# Mutations at a nanobody interface with a HigA2-like protein

Target, a HigA2-like helix-turn-helix domain-containing protein from unclassified Elusimicrobiota: MMFSPEEAQTIRNRRVKSPRPPRIQQDLLEARQLKDRLEKTPGLTKTALAAELGISRFELILRLNLLRLAPEIQAEIAAMPPSVSVRCQISKRALRNIAVISDSARQKIEFNRLLGSEG

Starting nanobody (VHH): QVQLVESVGGLVQPGDSLRLSCAASGPTFDDYNFAWFRQVPGKEREFVSHIRVMGLSAYADSVEGRFTISRDSAKRTVYLQMNTLAPEDTAAYYCAAVLRRKFRLRRPEAYASWGQGTLVTVSS

Predicted structure:
Amino acid sequence: MMFSPEEAQTIRNRRVKSPRPPRIQQDLLEARQLKDRLEKTPGLTKTALAAELGISRFELILRLNLLRLAPEIQAEIAAMPPSVSVRCQISKRALRNIAVISDSARQKIEFNRLLGSEG
Amino acid sequence: QVQLVESVGGLVQPGDSLRLSCAASGPTFDDYNFAWFRQVPGKEREFVSHIRVMGLSAYADSVEGRFTISRDSAKRTVYLQMNTLAPEDTAAYYCAAVLRRKFRLRRPEAYASWGQGTLVTVSS
Repeated sequence: MMFSPEEAQTIRNRRVKSPRPPRIQQDLLEARQLKDRLEKTPGLTKTALAAELGISRFELILRLNLLRLAPEIQAEIAAMPPSVSVRCQISKRALRNIAVISDSARQKIEFNRLLGSEG
Repeated sequence: QVQLVESVGGLVQPGDSLRLSCAASGPTFDDYNFAWFRQVPGKEREFVSHIRVMGLSAYADSVEGRFTISRDSAKRTVYLQMNTLAPEDTAAYYCAAVLRRKFRLRRPEAYASWGQGTLVTVSS
């Protein structure tokens, strides 16, 4: 069965779409950069950095909290492959909730549960 | 495509330890998540443990704290260290593998490659 020119173009357009890293991978990279900025810039406070970014101090803290994830979890996030599927997005809210759990063993259980709910 | 071969299991006493290994042959060991499942005759395969590409592990509640999964890229081998074995751990143990893009790892249907299975018997 041959496709019409319009159908063929639609198929080609879908195939041209590039895979993208998971957004939580970018969120983790950002958190590391923000922490590095705070540590290496004398006198820079979280309040001042948040103002520079145009966000609340509270939102900055939520972003930085991703660094409280156990090193093993951070490694798995960093190793996640790019995907074209929007259905594979891992919830930032859920990940932030995991990051504030003080027990790293509990974090790992919850993170694996979060990944298990993704497809 | 990866091929999986489990080590010989064994007959042990309650409280004993046993270490299973699973040799993985084929390309790109580091691109796979691995798991152990077990099966008692007449029952469905039961999740035991999985280990993700960077080493993050998970366990079934029944084995948490007693079993440890690990992976060794240099040896292309996955291990299951089973401590404090009990008669209810008696089963055929299977190694399984799936490419790293698969995130839901607790169900047998997730896995594309399986070993032949190895019997572990814990006598009463």

The starting nanobody placed CDR2 against a helical surface that included target E76, F111, N112 and L115, while CDR3 reached target P81, L115 and G116. Residues are numbered sequentially along each chain, not by an antibody scheme, and belong to the nanobody unless marked as the target's. All structures and binding outcomes described here were computed by a predictive model, and none was measured.

## CDR2 and CDR3 around target E76 and L115

Trial 1 introduced R52G/F103R/R104G. R52 had lain against target E76 and L115 and hydrogen-bonded to target N112, F103 had rested on target L115, and R104 had bonded to the backbone of target G116. The combination was predicted to be strongly deleterious, and the starting design remained the running best. No reliable pose emerged, possibly because both loops lost supporting side chains at once.

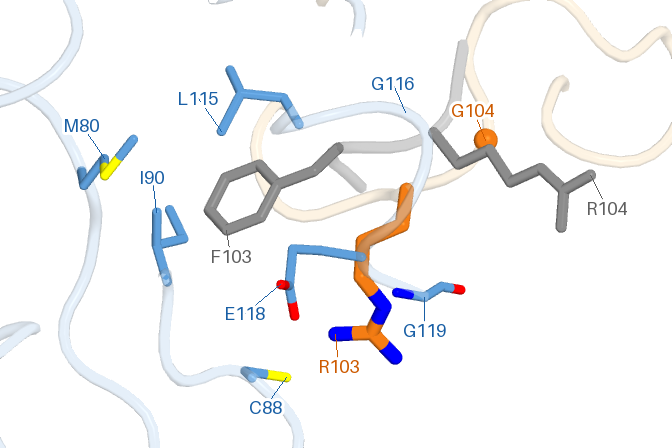
F103R/R104G near target L115 and G116, with old side chains in gray, new ones in orange and target residues in blue. The close-ups each come from a single predicted structure, whose polar contacts are dashed; the discussion ignores those that don't recur across predictions.

Trial 2 tested L56Y/R101N/F103R. L56 had contacted target E76, K108 and F111, R101 had grazed target P81, and F103 had covered target L115. This variant underperformed by a wide margin in silico. It could not be placed with confidence, leaving the responsible mutation unclear.

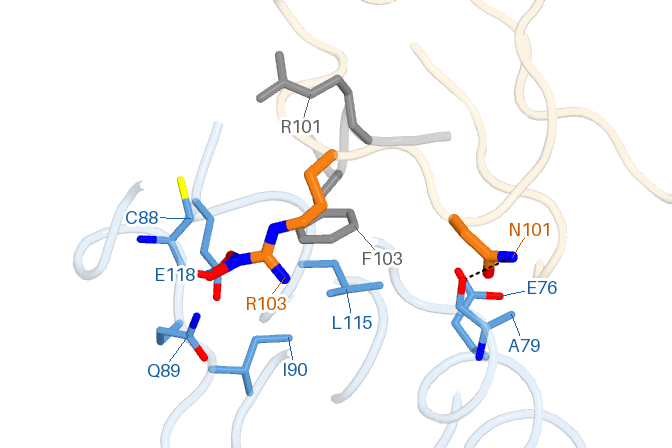
F103R/R101N with target C88, I90, L115 and E118.

Trial 3, L56Y/F103R/R104G, replaced the leucine beside target F111 and the CDR3 residues on target L115 and G116. The mutations were predicted to be highly damaging. The complex had no dependable geometry from which to read new contacts.

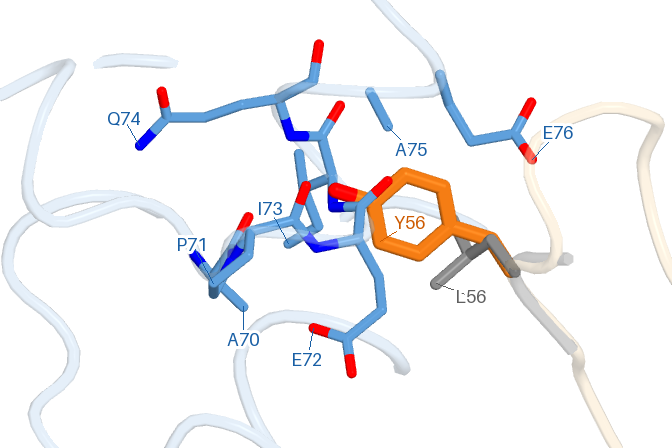
L56Y beside target E72, I73 and E76.

Trial 4 applied only F103R/R104G, again altering the contacts with target L115 and G116. The pair was predicted to be strongly deleterious and gave no convincing pose. CDR2 mutations were therefore unnecessary for the decline. Losing an aromatic contact while making the loop more flexible may have left CDR3 poorly anchored.

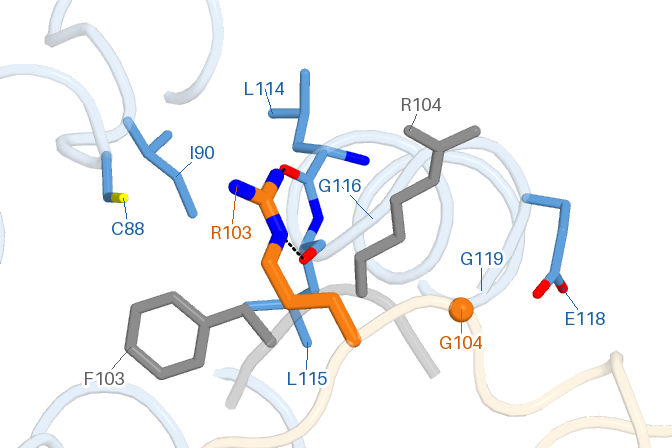
F103R/R104G with target L114, L115 and G116.

Trial 5 combined L56Y/K102W/F103R. K102 had only brushed target G119, whereas L56 and F103 had supplied nonpolar contacts with target F111 and L115, respectively. In silico, the variant greatly underperformed the running best. Its placement was too uncertain to show why.

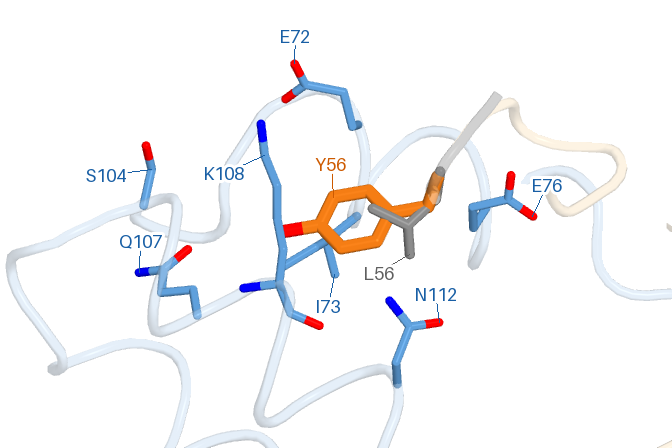
L56Y among target I73, E76, K108 and N112.

Trial 6 made R52P/V53I/A58R within CDR2. R52 had hydrogen-bonded to target N112, which A58 touched lightly, and V53 had skimmed target E76 and A79. The set was predicted to be severely damaging, with no credible pose. Proline restricts the backbone and may have distorted the loop, although its effect was not isolated.

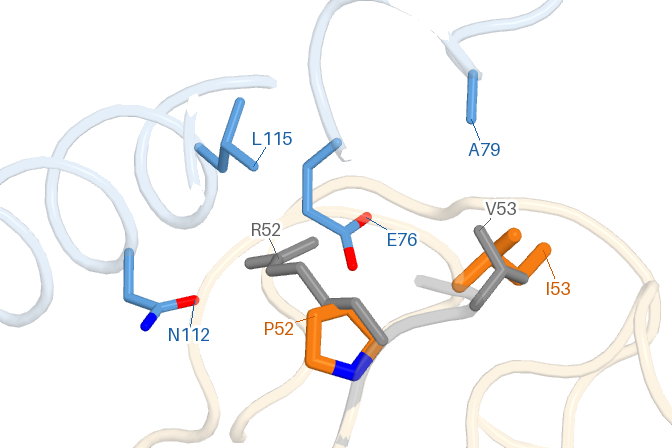
R52P/V53I near target E76, A79, N112 and L115.

Trial 7 introduced M54A/K102W/F103R. M54 had lain against target A75, E76 and A79, K102 had made marginal contact with target G119, and F103 had sat on target L115. These mutations were predicted to be beneficial and were carried forward as the running best.

W102 settled among target P22, M80, P81, C88, I90 and L115, a largely nonpolar patch suited to an indole ring. R103 hydrogen-bonded to the backbone of target R87, Q89 and L115. A54 kept the backbone hydrogen bond to target E76, while R104 lost its bond to target G116. The tryptophan may have supplied an anchor in place of F103. However, K102W/F103R had also been present in trial 5, so adding M54A, retaining L56, or both evidently mattered.

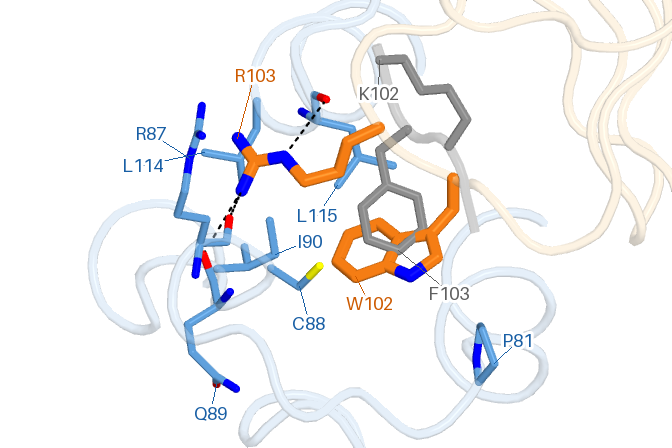
F103R/K102W with target P81, R87, C88, Q89, I90 and L115.

## The helical face and the segment around target E118

Trial 8 tested R52S/V53S/L56G. R52 had bridged target E76, N112 and L115, L56 had met target E76, K108 and F111, and V53 had made only light contacts in the starting design. The variant underperformed heavily in silico and lacked a trustworthy pose. The smaller side chains probably left too little of CDR2 against the helices.

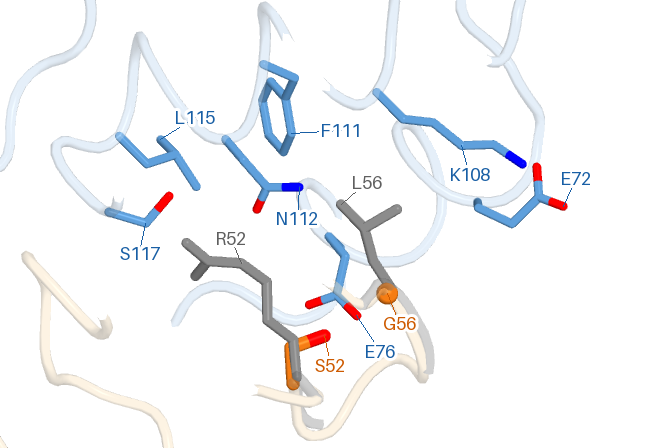
L56G/R52S facing target E76, F111, N112 and L115.

Trial 9 made A54L/L56V/R107L. Both A54 and L56 had touched target E76 and formed backbone hydrogen bonds with it, while R107 had scarcely reached target G119. The mutations were predicted to be highly deleterious. No pose could be assigned confidently, though the β-branched valine may have fitted this part of CDR2 poorly.

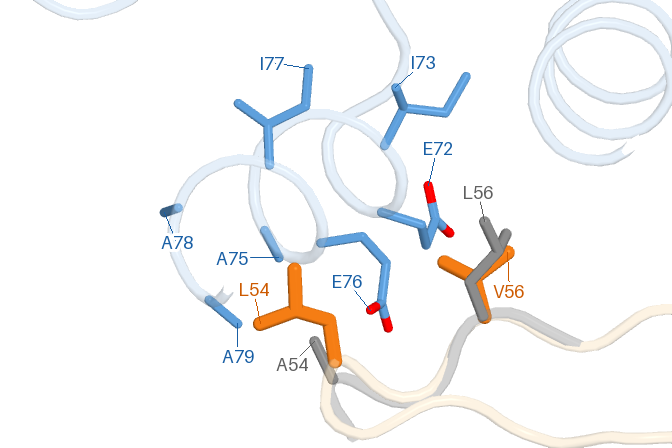
L56V/A54L along target I73, A75, E76 and A79.

Trial 10 applied L56Y/R104G. L56 had rested against target E76, K108 and F111, and the backbone of R104 had hydrogen-bonded to that of target L115. This pair was predicted to be very damaging. Without a reliable complex, the contacts offered no explanation.

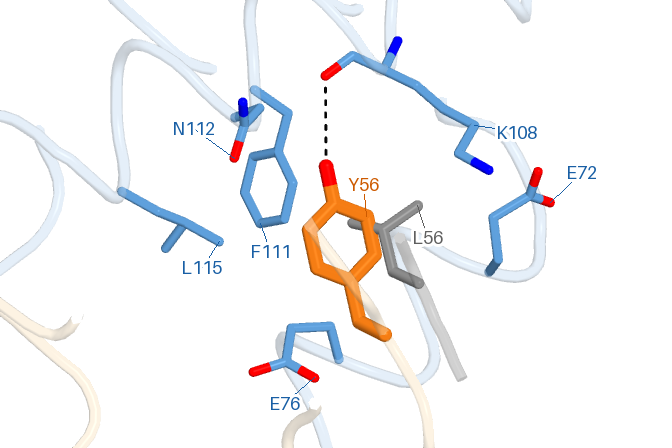
L56Y with target E76, K108, F111 and N112.

Trial 11 changed CDR3 by L105F/R106N. L105 had lacked a persistent target contact, whereas R106 had formed a salt bridge with target E118. The variant underperformed the running best in silico. F105 gained contacts with target N112, L115 and G116, but N106 made no steady contact, suggesting that the added packing did not compensate for the lost charge pair.

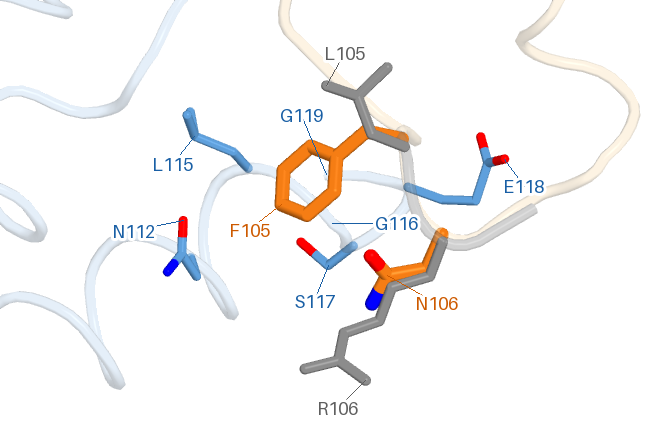
L105F/R106N beside target N112, L115, G116 and E118.

Trial 12 introduced A54G/L56F/R100Y. A54 had touched target A75 and E76, L56 had contacted target E76, K108 and F111, and R100 had grazed target P81. The combination was predicted to be deleterious.

The pose shifted, and F56 additionally reached target E72, I73, N112 and L115. G54 kept only its backbone bond, and Y100 remained peripheral. R52 gained a salt bridge to target E76, and V53 and W102 also gained contacts, but R52 and A58 lost interactions with target N112 and G55 lost its bond to target E76. Accommodating a ring near R52, or loosening the loop with glycine, may have cost more than the new contacts returned.

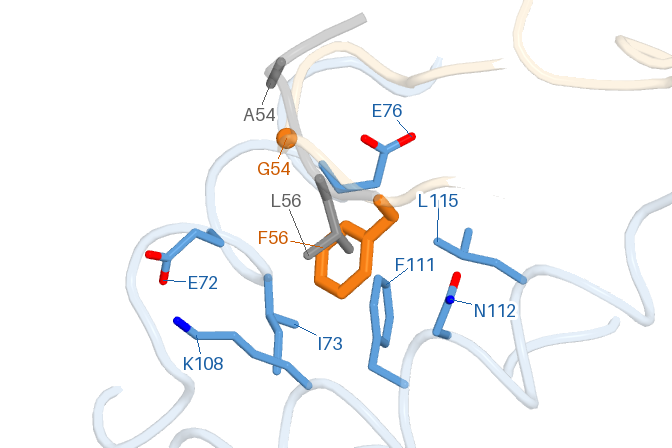
L56F/A54G among target E72, I73, E76, F111 and N112.

Trial 13 tested R52G/R103Q. R52 had engaged target E76, N112 and L115, and R103 had bonded to the backbone of target R87, Q89 and L115. The pair was predicted to be damaging. G52 barely reached target E76, and Q103 lay against target C88 without those hydrogen bonds. Glutamine is shorter than arginine and has fewer donors, which could explain the decline, although R52G may have contributed.

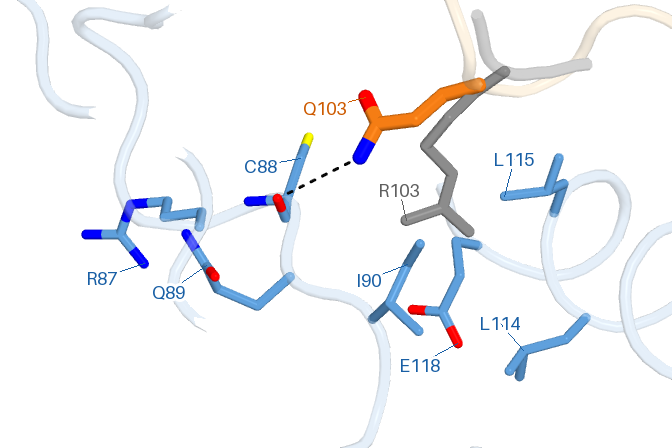
R103Q near target R87, C88, Q89 and L115.

Trial 14 made R52G/G55S/L56Y. R52 had hydrogen-bonded to target N112, G55 and L56 had made backbone bonds to target E76, and L56 had also leaned on target K108 and F111. The variant outperformed the running best in silico and replaced it.

Y56 spread across target E72, I73, E76, F111, N112 and L115. It retained the backbone bond and added hydrogen bonds to target N112 and the backbone of target K108, consistent with a ring that carries a polar hydroxyl. G52 and S55 only brushed target E76. Elsewhere, D31 met target P81, H50 met target L115 and V53 bonded to target E76, while A54, S57 and W102 each gave up a contact. Every earlier L56Y variant had retained R52, so glycine plausibly made room for the tyrosine, although a role for G55S could not be excluded.

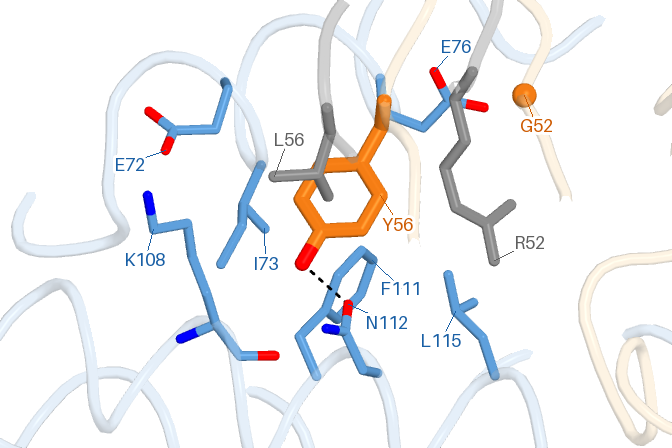
L56Y/R52G with target I73, E76, K108, F111 and N112.

## CDR1 and CDR3 beside the target loops

Trial 15 introduced T28N/R104G. T28, in CDR1, had made no stable target contact, while R104 had lain against target E118 and shared a backbone hydrogen bond with target L115. The mutations were predicted to be advantageous, and both entered the running best.

G104 bonded backbone to backbone with target L115 and S117. R101 gained a salt bridge to target E118, and R103 gained hydrogen bonds to target S117. Since N28 still made no steady contact, glycine was the likelier contributor, perhaps by letting the chains approach closely. Its presence in earlier underperforming variants suggested that any benefit depended on the surrounding residues.

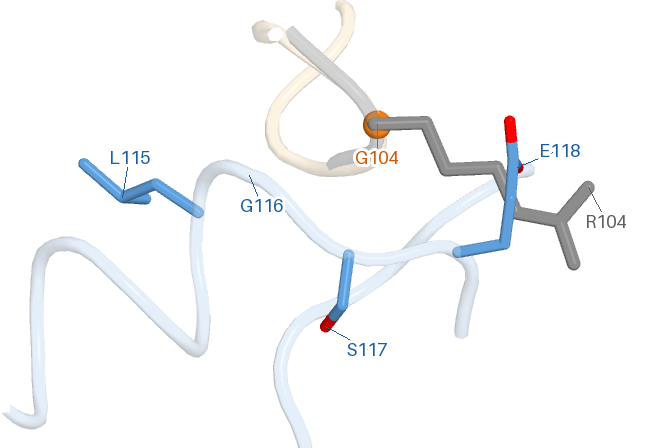
R104G alongside target L115, G116, S117 and E118.

Trial 16 tested D31L/R101G/G104Q. D31 had touched target P81, and G104 had paired with the backbone of target L115 and S117. R101 had contacted target C88 and E118, although it sat near the like-charged target R87. In silico, the variant underperformed severely and yielded no dependable pose. Loss of the salt bridge or crowding at position 104 could have been responsible.

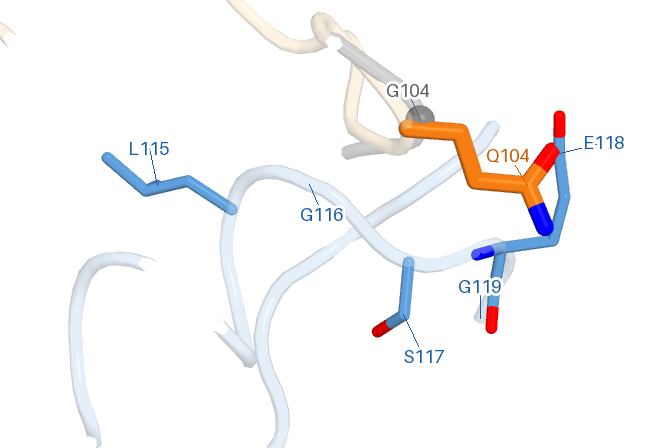
G104Q near target L115, S117 and E118.

Trial 17 applied D31G/G52K/R100K. D31 had rested on target P81, G52 had skimmed target E76, and R100 had contacted target P81 and S83 while bonding to the backbone of target P82. The set was predicted to be strongly deleterious, and its placement was unresolved. K52 may have crowded Y56, while the other mutations may have loosened contact with the target loop.

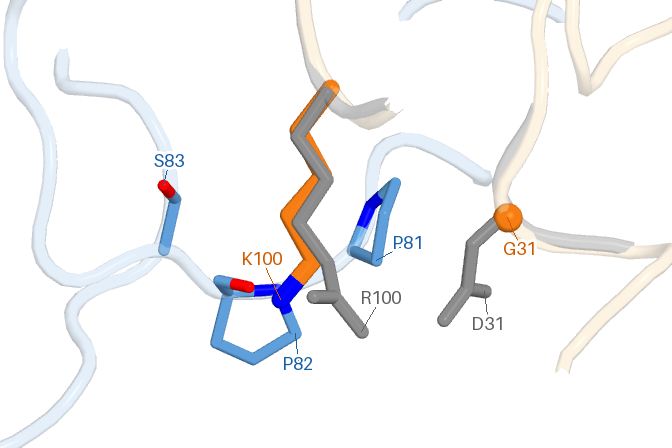
R100K/D31G beside target P81, P82 and S83.

Trial 18 made R101G/W102I/R106F. R101 had paired with target E118, W102 had nestled against target P22, M80 and I90, and R106 had touched target G116. These mutations were predicted to be highly damaging. No reliable complex was obtained, plausibly because the salt bridge was removed and isoleucine could not cover the same surface as the indole.

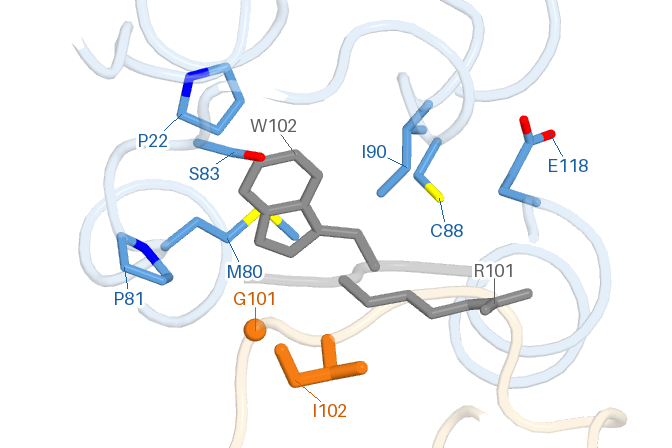
W102I/R101G with target P22, M80, I90 and E118.

## The whole interface

The overall best was the design from trial 15, which carried T28N/R52G/M54A/G55S/L56Y/K102W/F103R/R104G. It greatly outperformed the starting nanobody in silico, and its interface was predicted with confidence.

Final nanobody: QVQLVESVGGLVQPGDSLRLSCAASGPNFDDYNFAWFRQVPGKEREFVSHIGVASYSAYADSVEGRFTISRDSAKRTVYLQMNTLAPEDTAAYYCAAVLRRWRGLRRPEAYASWGQGTLVTVSS

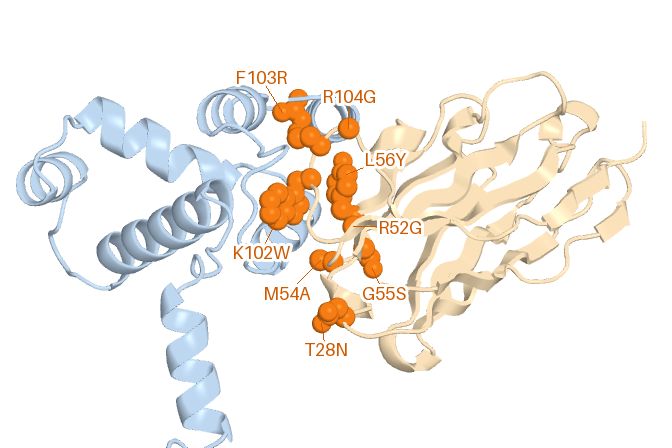
The whole final complex, with the target in pale blue, the nanobody in pale orange and side chains that differ from the start as orange spheres.

On the target's helical face, the predictions favored tyrosine at binder position 56, combining nonpolar contact around target I73, F111 and L115 with hydrogen bonds to target K108 and N112. They favored it together with small residues at positions 52, 54 and 55, and with backbone hydrogen bonds from positions 53–56 to target E76.

In CDR3, they favored a large aromatic residue at 102 against target P22, M80 and I90, and arginine at 103 to donate hydrogen bonds to the target backbone. With those residues and the remodelled CDR2 in place, glycine suited position 104 beside target L115 and S117. Arginine at 100 held the loop around target P81, and arginines at 101 and 107 complemented target E118.

The predictions disfavored a ring at 56 alongside a long residue at 52, shrinking both positions together, replacing F103 without another nonpolar anchor, and removing arginines that engaged target E118. Because every trial combined mutations, these preferences applied most securely to the combinations in which they arose.